# Swapping residues on a nanobody against a Weeksellaceae thioredoxin domain-containing protein

The target, a thioredoxin domain-containing protein from Weeksellaceae (possibly just one domain of it): MNKFLKQKRNIFILCAALISFGIKANQPSINDFKSPNHSHKVENPTNEDLVFMGENGKKVSLKELKGKVVFVNLWATWCGPCVEEMPTINNLKNKFNGNSNIVFVLLDVEGNIAKSKKFMKGKNYDLPVYIAGKKIPSEYFQGAIPTTLIFNKNGELEANIKGGTDFDRPEVYEFLKNLTEK

The starting nanobody: QVQLVESGGGLVQAGGSLRLACIASGRGFSRYIMAWFRQAPGKEREFVAAISRSGISTYYGESVKGRFTISRDNAKNTVYLQMNRLKPEDTAVYFCAAQGEDGILSRSPEDYAFWGQGTQVTVSS

Predicted starting complex, target first:
């Protein structure tokens, strides 16, 4: 039985509230401000400013990753639901080993990349860790973790998942595989 | 926040085709993962097909794979289900469903926040 059952997901929408230990309370909002005036047409990405930074200090923007599917998980080592879903992310990522059309980004929202790497090593997870290279745009992150964002090869947002879930499902694998093949 | 209205159901002979449409009203259709489910009398609701926000990725239930095609037109706020080579076993009420803006493609009805009222498809032998 998968411990990320829907009952856990419903309860763990409270995980949005858990990130409030450092940020604010239960945020049901996944909204963007498409337009303060109704006539403004908004295309998917105002995401040029989503920037990742690896252990070596090198920054990589989402824009530079066009041509690849980008799987971003916003997490912290103290986040119970983040930790609970992490093995399912590791399993999913392993199914894409050798696939150069997809990048996994385990983004520590506390900015402590050394602690995150130690966590991954201790769990024997093969997950690449990053921190934010600049403030994460509020359209992607309003304080709730875990949050998972999936961008297609054109940099367009395909999924925005708040709260823990089981990523090791056949439909999730097929979803990513299709994105890598387009 | 989104309301879903299905159309295109009806009576068809085995081997025939139908095209269902689901028109969404409200904001944010292009940000929702959309799906079709069906429910036959006395049975549990069954996953039929799902489609990603952009329409790039689709997933099908085994019983319909190769016969049904899900598609979407984000400019028209519409998701479609093309049903070919229909069988009596396809007789059911078909429901359009949307996840909220937060979600990933799923076969589970509990992951879908918004539902249409359904359209009846009856396939006679």
């Amino acid at each position: 039985m998968n411990k990320f059952l829907k009952q856990k997901r419903n309860i763990f929408i409270l995980c949005a509230a858990l990130i409030s230990f450092g940020i604010k309370a239960n945020q049901p909002s996944i909204n963007d401000f498409k337009s303060p005036n109704h006539s403004h047409k908004v295309e998917n990405p105002t995401n040029e400013d989503l920037v990742f930074m690896g252990e070596n200090g090198k920054k990589v923007s989402l824009k530079e990753l066009k041509g690849k599917v980008v799987f971003v998980n916003l997490w912290a080592t103290w986040c119970g639901p983040c930790v609970e879903e992490m093995p399912t992310i590791n399993n999913l990522k392993n199914k894409f080993n050798g696939n150069s059309n997809i990048v996994f980004v385990l983004l520590d929202v506390e900015g402590n990349i050394a602690k995150s790497k130690k966590f991954m090593k201790g769990k024997n997870y093969d997950l690449p860790v990053y921190i934010a290279g600049k403030k994460i745009p509020s359209e992607y992150f309003q304080g709730a973790i875990p949050t998972t964002l999936i961008f297609n090869k054109n940099g367009e947002l395909e999924a925005n998942i708040k709260g823990g879930t089981d990523f090791d499902r056949p439909e999730v694998y097929e979803f990513l595989k299709n994105l890598t093949e387009k | 926040q989104v309301q879903l209205v299905e159309s295109g159901g009806g009576l068809v002979q085995a081997g025939g085709s139908l095209r269902l449409a689901c028109i969404a009203s409200g904001r944010g259709f292009s940000r929702y993962i959309m799906a079709w489910f069906r429910q036959a009398p006395g049975k549990e609701r069954e996953f039929v097909a799902a489609i990603s926000r952009s329409g790039i990725s689709t997933y099908y239930g085994e019983s319909v794979k190769g016969r049904f095609t899900i598609s979407r037109d984000n400019a028209k706020n519409t998701v479609y289900l093309q049903m070919n080579r229909l069988k009596p076993e396809d007789t059911a009420v078909y429901f359009c469903a949307a996840q909220g803006e937060d979600g990933i493609l799923s076969r589970s009805p509990e992951d879908y926040a918004f539902w249409g009222q359904g359209t009846q498809v009856t396939v006679s032998s």

The structures and binding outcomes here were all computer predictions, not measurements. Residues are numbered sequentially along each chain rather than by an antibody scheme.

The site paired a target strand, Glu158 to Lys162, with a helix bearing acidic Glu171 and Glu174, hydrophobic Phe175 and Leu179, and polar Asn178. The nanobody's CDR2 loop hydrogen-bonded to target Glu158 and lay against the helix, while CDR3 reached both strand and helix. Each mutant was built on, and compared with, the current lead, meaning the best design up to that point.

## p.Ser54Asn and p.Glu101Gln

Binder Ser54 in CDR2 hydrogen-bonded to target Glu158, while Glu101 in CDR3 only grazed target Asn160. The mutant's predicted interaction lost much of its strength against the starting design, and the swaps were dropped. No reliable pose emerged. The longer asparagine may have fitted poorly beside Glu158, though neither swap was tested alone.

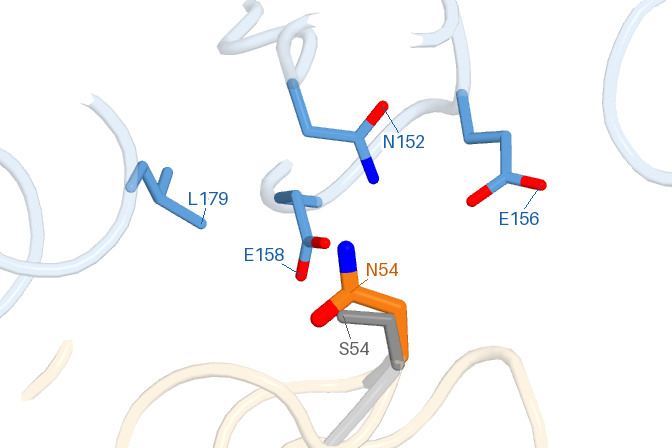
p.Ser54Asn overlaid on the earlier pose near target Asn152 and Glu158, with the old side chain gray, the new one orange and target residues blue. Each close-up shows one of several predicted models, with close polar atoms joined by dashes; the text goes by what most predictions agree on, which may be fewer bonds.

## p.Arg27Tyr, p.Gly103Asp and p.Leu105Phe

In CDR3, Gly103 paired its backbone with that of target Asn160, and Leu105 rested on target Glu171 and Phe175. Arg27 in CDR1 had no lasting contact. With these swaps, modelled binding appeared diminished, and the starting design stayed. The mutant could not be placed with confidence. One possibility is that aspartate disturbed the close backbone approach that glycine allowed.

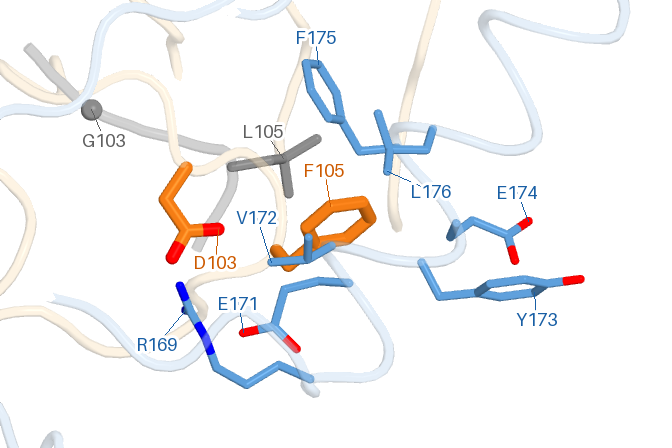
p.Leu105Phe and p.Gly103Asp overlaid on the earlier pose near target Glu171 and Phe175.

## p.Leu105Glu

This swap changed only binder Leu105, the neighbour of target Glu171 and Phe175. The short version of the prediction: likely far worse binding. The mutant had no dependable pose and was discarded. Glutamate probably removed hydrophobic cover from Phe175 while bringing a negative charge close to Glu171.

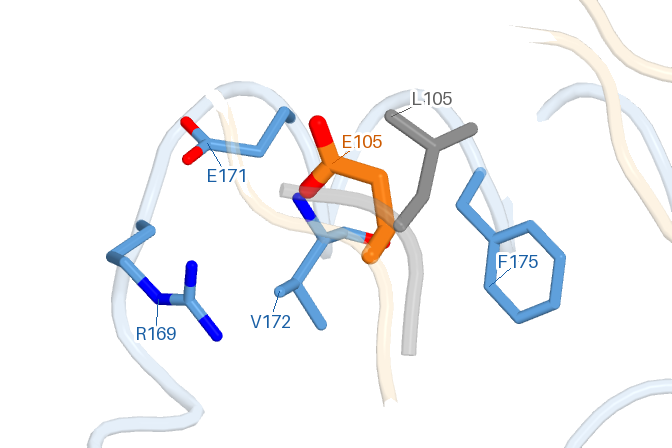
p.Leu105Glu overlaid on the earlier pose near target Glu171 and Phe175.

## p.Ile56Tyr

Ile56 in CDR2 nestled against target Asn152, Leu179 and Lys182. The tyrosine mutant's computed interaction was far weaker than that of the current lead, which stood. Its placement was uncertain, but a long, rigid aromatic side chain may have been too large for this spot.

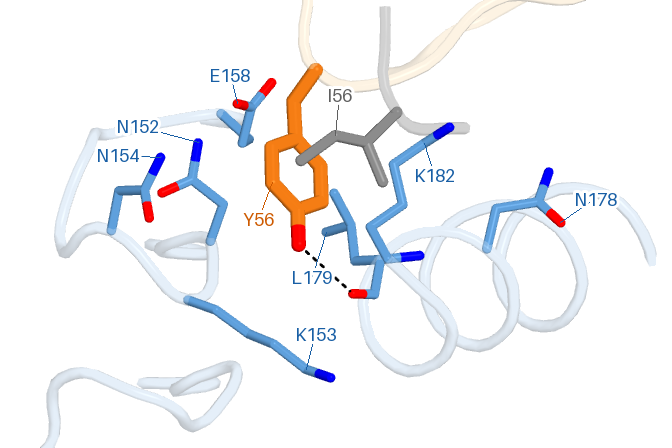
p.Ile56Tyr beside target Asn152, Leu179 and Lys182.

## p.Ser57Leu

Binder Ser57 sat against target Phe175 and Leu179, hydrogen-bonding to the Phe175 backbone and to target Asn178. With leucine there, predicted binding appeared sharply diminished, and the swap was left behind. No trustworthy pose was found. A serine that reaches a helix backbone usually has little room around it, so crowding was a plausible cause.

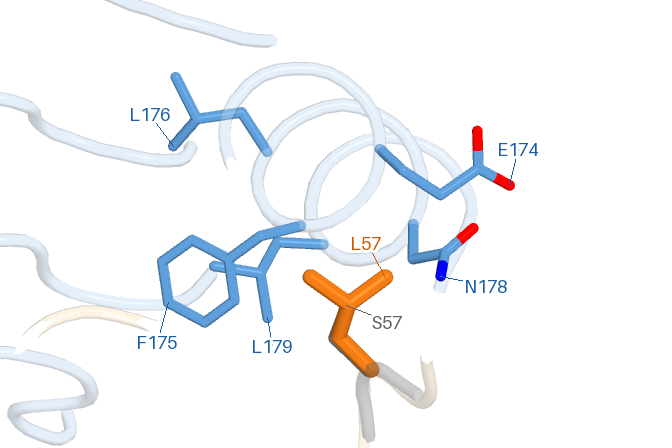
p.Ser57Leu overlaid on the earlier pose near target Phe175, Asn178 and Leu179.

## p.Ser52Thr and p.Ser108Pro

Ser52 in CDR2 hydrogen-bonded to target Glu158 and touched target Phe175, whereas Ser108 in CDR3 had no regular partner. In short, the forecast was much worse binding, and neither swap was kept. The pose was unresolved. Threonine's extra methyl could have crowded the site, or proline could have bent CDR3.

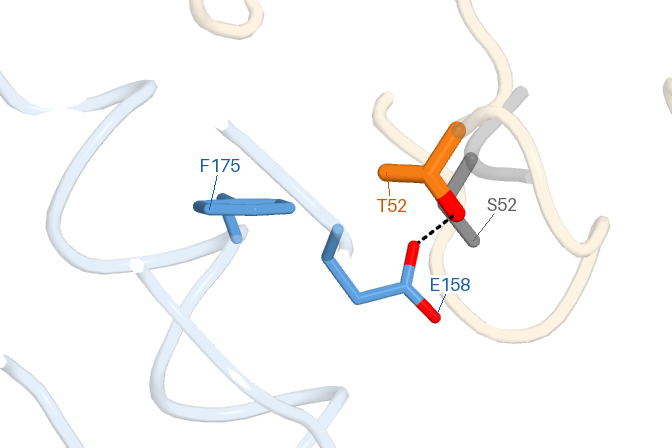
p.Ser52Thr beside target Glu158 and Phe175.

## p.Ile56Val and p.Glu101Pro

Binder Ile56 contacted target Asn152, Leu179 and Lys182, and binder Glu101 brushed target Asn160. The modelled interaction lost a great deal of strength, leaving the current lead in place. With no credible pose, the cause stayed open: valine may have been too short to fill the space, or proline may have distorted its loop.

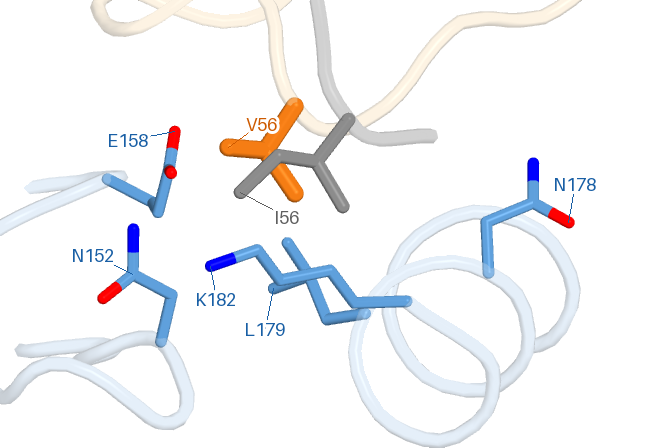
p.Ile56Val beside target Asn152, Leu179 and Lys182.

## p.Arg31Glu, p.Leu105Thr and p.Asp111Gln

Arg31 in CDR1 made no persistent contact. In CDR3, Leu105 lay on target Glu171 and Phe175, and Asp111 skimmed target Arg9. In the presence of these swaps, predicted binding appeared about unchanged, and they were not adopted.

Binder Thr105 hardly reached the helix, and Glu31 and Gln111 found no stable partners. The pose shifted, so that binder Tyr59 engaged target Phe175 and Asn178, while binder Ile56 let go of target Leu179 and binder Ser57 of Phe175. Gains and losses may have cancelled.

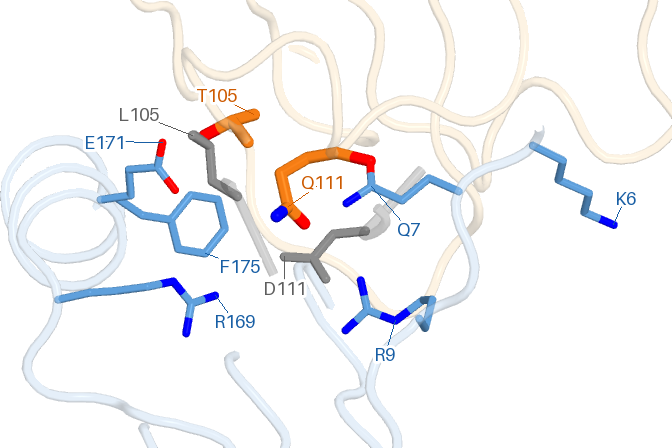
p.Leu105Thr and p.Asp111Gln with target Arg9, Glu171 and Phe175.

## p.Ser54Thr and p.Ser57Val

Both CDR2 serines made hydrogen bonds, Ser54 to target Glu158 and Ser57 to the target helix. The computed verdict was likely far worse binding, so the serines stayed. No pose could be trusted. Both replacements branch close to the backbone, and either may have been too wide for this closely fitted loop.

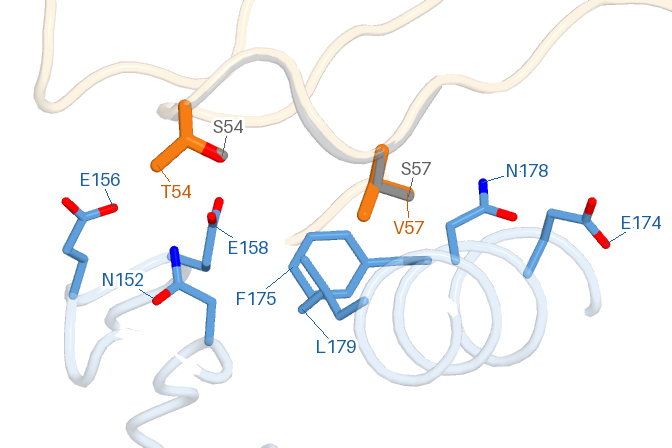
p.Ser57Val and p.Ser54Thr overlaid on the earlier pose near target Glu158, Phe175 and Asn178.

## p.Gly28Thr and p.Leu105Met

Gly28 in CDR1 had no consistent contact, while binder Leu105 leaned on target Glu171 and Phe175. The predicted interaction gained strength, and this mutant became the current lead.

Binder Met105 kept leucine's partners and Thr28 remained unengaged, so the contacts did not explain the gain. Flexible methionine may have settled better over the Phe175 ring, or threonine may have steadied CDR1.

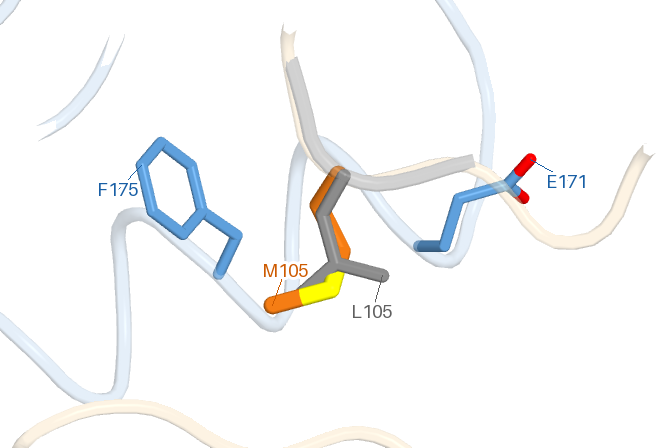
p.Leu105Met beside target Glu171 and Phe175.

## p.Thr58Val, p.Tyr59Gly and p.Ser106Thr

In CDR2, the Thr58 backbone bonded to target Asn178, and Tyr59 covered target Pro170, Glu171 and Glu174. Ser106 in CDR3 lightly touched target Arg169 and Glu171. With these swaps, computed binding appeared greatly diminished, and the current lead was retained.

Binder Val58 preserved the backbone bond and Thr106 gained a hydrogen bond to target Arg169, but binder Gly59 lost touch with the helix. Removing that large side chain was the likeliest cause, although it was not isolated.

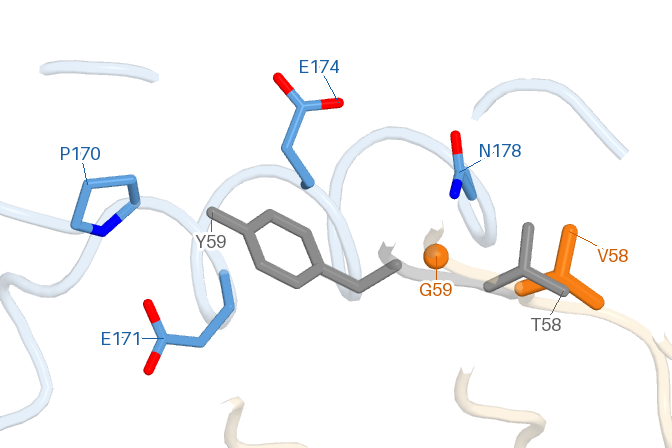
p.Tyr59Gly and p.Thr58Val with target Pro170, Glu171, Glu174 and Asn178.

## p.Ser57Ala, p.Asp102Asn and p.Ile104Leu

Binder Ser57 hydrogen-bonded to the target helix. In CDR3, Asp102 formed a salt bridge with target Lys162, and Ile104 occupied a hydrophobic patch including target Ile161, Phe167 and Phe175. The short version of the prediction: likely better binding. All three swaps entered the current lead.

Binder Ala57 fitted against target Asn178 and Leu179, binder Asn102 touched target Ile161 and bonded to the Lys162 backbone, and binder Leu104 covered part of the old patch. Binder Ser54 also gained a hydrogen bond to target Asn152. No single swap could be credited, but alongside the leucine and valine mutants, this suggested that smallness mattered more than a hydroxyl at position 57.

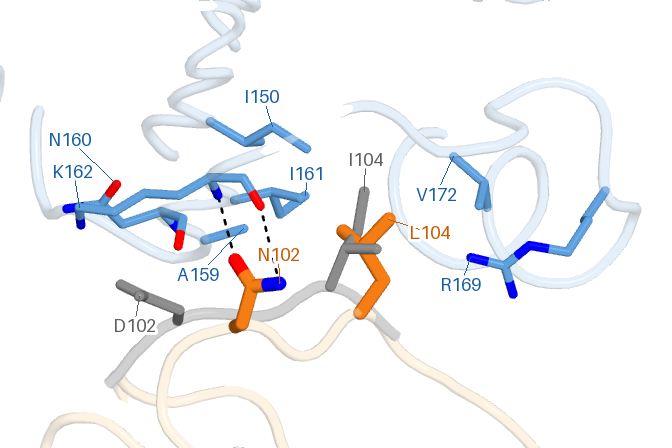
p.Ile104Leu and p.Asp102Asn with target Asn160, Ile161 and Lys162.

## p.Tyr59Leu

Binder Tyr59 now lay across target Glu174, Phe175 and Asn178 and bonded to the Phe175 backbone. The leucine mutant's modelled interaction gained strength over the current lead, which it replaced.

Binder Leu59 met target Glu171 and Glu174 in a shifted pose. Binder Ile56 gained contact with target Leu179 and a backbone bond to target Lys182, and binder Ala57 reached Phe175. In exchange, binder Arg53 and Ser54 lost their links to target Ala159 and Asn152, respectively. The smaller side chain perhaps let CDR2 reseat along the helix.

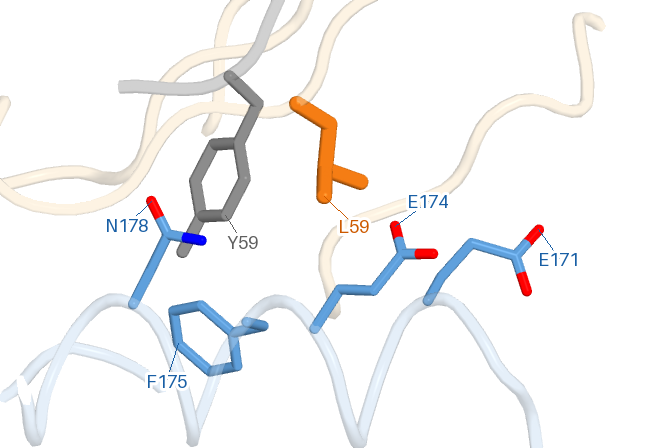
p.Tyr59Leu beside target Glu171, Glu174, Phe175 and Asn178.

## p.Ser54Asp, p.Ile56Leu and p.Arg107Met

Binder Ser54 bonded to target Glu158, binder Ile56 touched target Asn152, Leu179 and Lys182, and Arg107 in CDR3 formed a salt bridge with target Glu174. With the three swaps, predicted binding appeared severely diminished, and none was kept.

No convincing pose remained. Adding an acid beside Glu158 and removing a positive partner from Glu174 could both have hurt on this acidic surface, as could the altered shape at binder position 56.

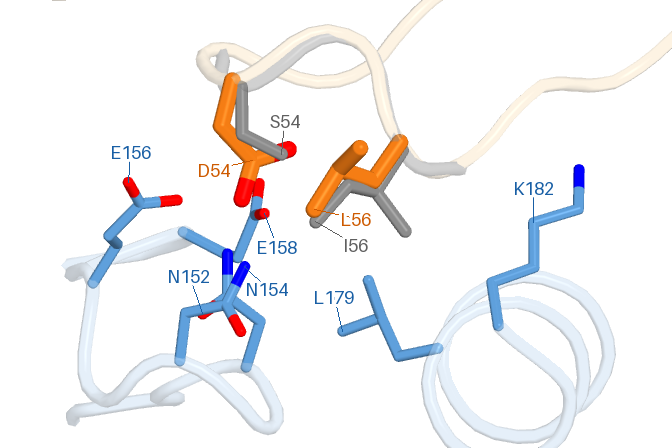
p.Ile56Leu and p.Ser54Asp overlaid on the earlier pose near target Glu158, Leu179 and Lys182.

## p.Asn102Asp and p.Met105Phe

In the current lead, Asn102 only skirted target Asn160 to Lys162, and binder Met105 rested on target Phe175. In brief, the prediction was likely no change, and the current lead stayed.

Binder Asp102 remained at the margin. Binder Phe105 contacted target Glu171 and Phe175 and made a backbone hydrogen bond to target Arg169. The ring seemed tolerated, though the added contacts brought no clear benefit.

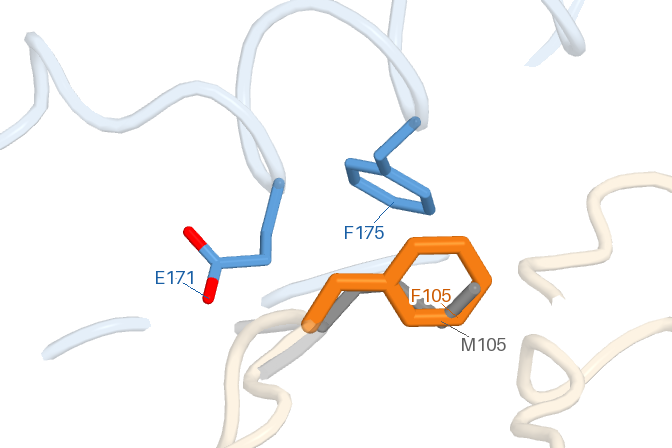
p.Met105Phe near target Glu171 and Phe175, with the old binder overlaid on the new pose.

## p.Leu59Tyr and p.Met105Phe

Binder Leu59 touched target Glu171 and Glu174, and binder Met105 touched target Phe175. The mutant's computed interaction roughly kept the strength of the current lead without displacing it.

Binder Tyr59 returned to target Glu174, Phe175 and Asn178, while binder Phe105 covered Glu171 and Phe175. As the pose moved, binder Arg53 and Ser54 recovered target Ala159 and Asn152, but binder Ile56 lost much of its grip. These changes probably offset one another.

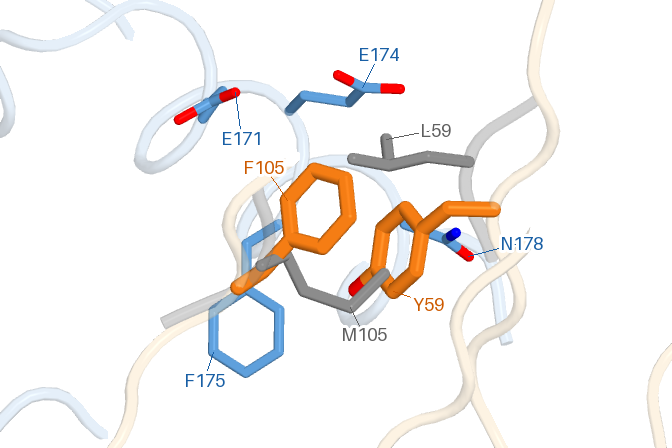
p.Met105Phe and p.Leu59Tyr with target Glu171, Glu174, Phe175 and Asn178.

## p.Leu59Tyr, p.Leu104Ile and p.Met105Phe

Binder Leu59 and Met105 lay along the target helix, and binder Leu104 sat on target Ile161, Phe167 and Phe175. In the presence of these swaps, predicted binding appeared enhanced, and the mutant became the current lead.

Binder Tyr59 regained its bond to the Phe175 backbone, Ile104 contacted target Ile161 and Phe175, and binder Phe105 spanned target Glu171, Glu174 and Phe175. Ile33 in CDR1 also reached Phe175. Within CDR2, Arg53 and Ser54 gained contacts while Ile56 and Ala57 gave some up.

Only p.Leu104Ile separated this mutant from the previous one, so isoleucine was favored in this setting. Its shape may have helped the neighbouring rings settle around Phe175, although the opposite swap had been part of an earlier gain.

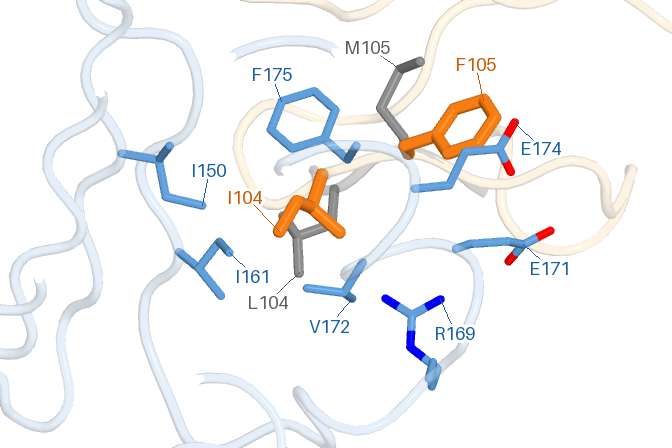
p.Leu104Ile and p.Met105Phe with target Ile161, Glu171, Glu174 and Phe175.

## The resulting design

That last mutant was the best overall, with far better predicted binding than the start. Its net swaps were p.Gly28Thr, p.Ser57Ala, p.Asp102Asn and p.Leu105Phe.

Its sequence: QVQLVESGGGLVQAGGSLRLACIASGRTFSRYIMAWFRQAPGKEREFVAAISRSGIATYYGESVKGRFTISRDNAKNTVYLQMNRLKPEDTAVYFCAAQGENGIFSRSPEDYAFWGQGTQVTVSS

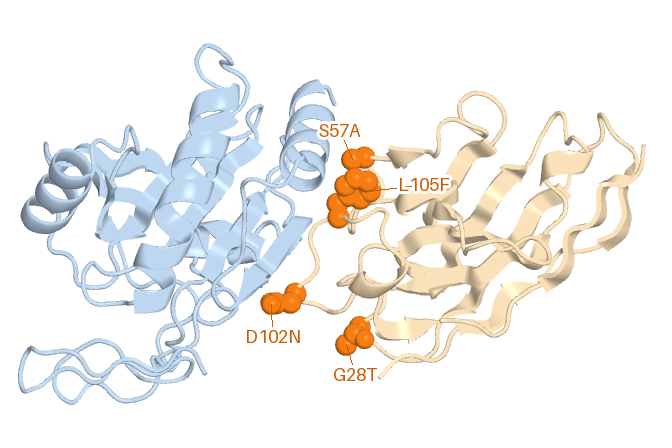
The whole final complex, with the target pale blue, the binder pale orange and side chains that differ from the start as orange spheres.

## What this target wants from a binder

The predictions favored hydrophobic side chains around target Phe175, supplied in the confidently modelled final interface by binder Ile33, Tyr59, Ile104 and Phe105. Position 59 suited tyrosine or leucine, and position 105 methionine or phenylalanine, with the preferred choice apparently depending on the neighbours.

They also favored a compact CDR2, with serines at 52 and 54 bonding to target Glu158, isoleucine at 56 against target Lys182, a small residue at 57, and the backbone of 58 bonding to target Asn178. In CDR3, Asn102 met the backbone of target Lys162, and binder Arg107 offered a positive charge to target Glu174.

The clearest things to avoid, each predicted to weaken binding greatly by itself, were glutamate at binder position 105, tyrosine at 56 and leucine at 57. Combined swaps argued more tentatively against enlarging binder Ser52, Ser54 or Gly103, otherwise reshaping Ile56, stripping the side chain from 59, removing the charge at 107, or putting proline at 101 or 108.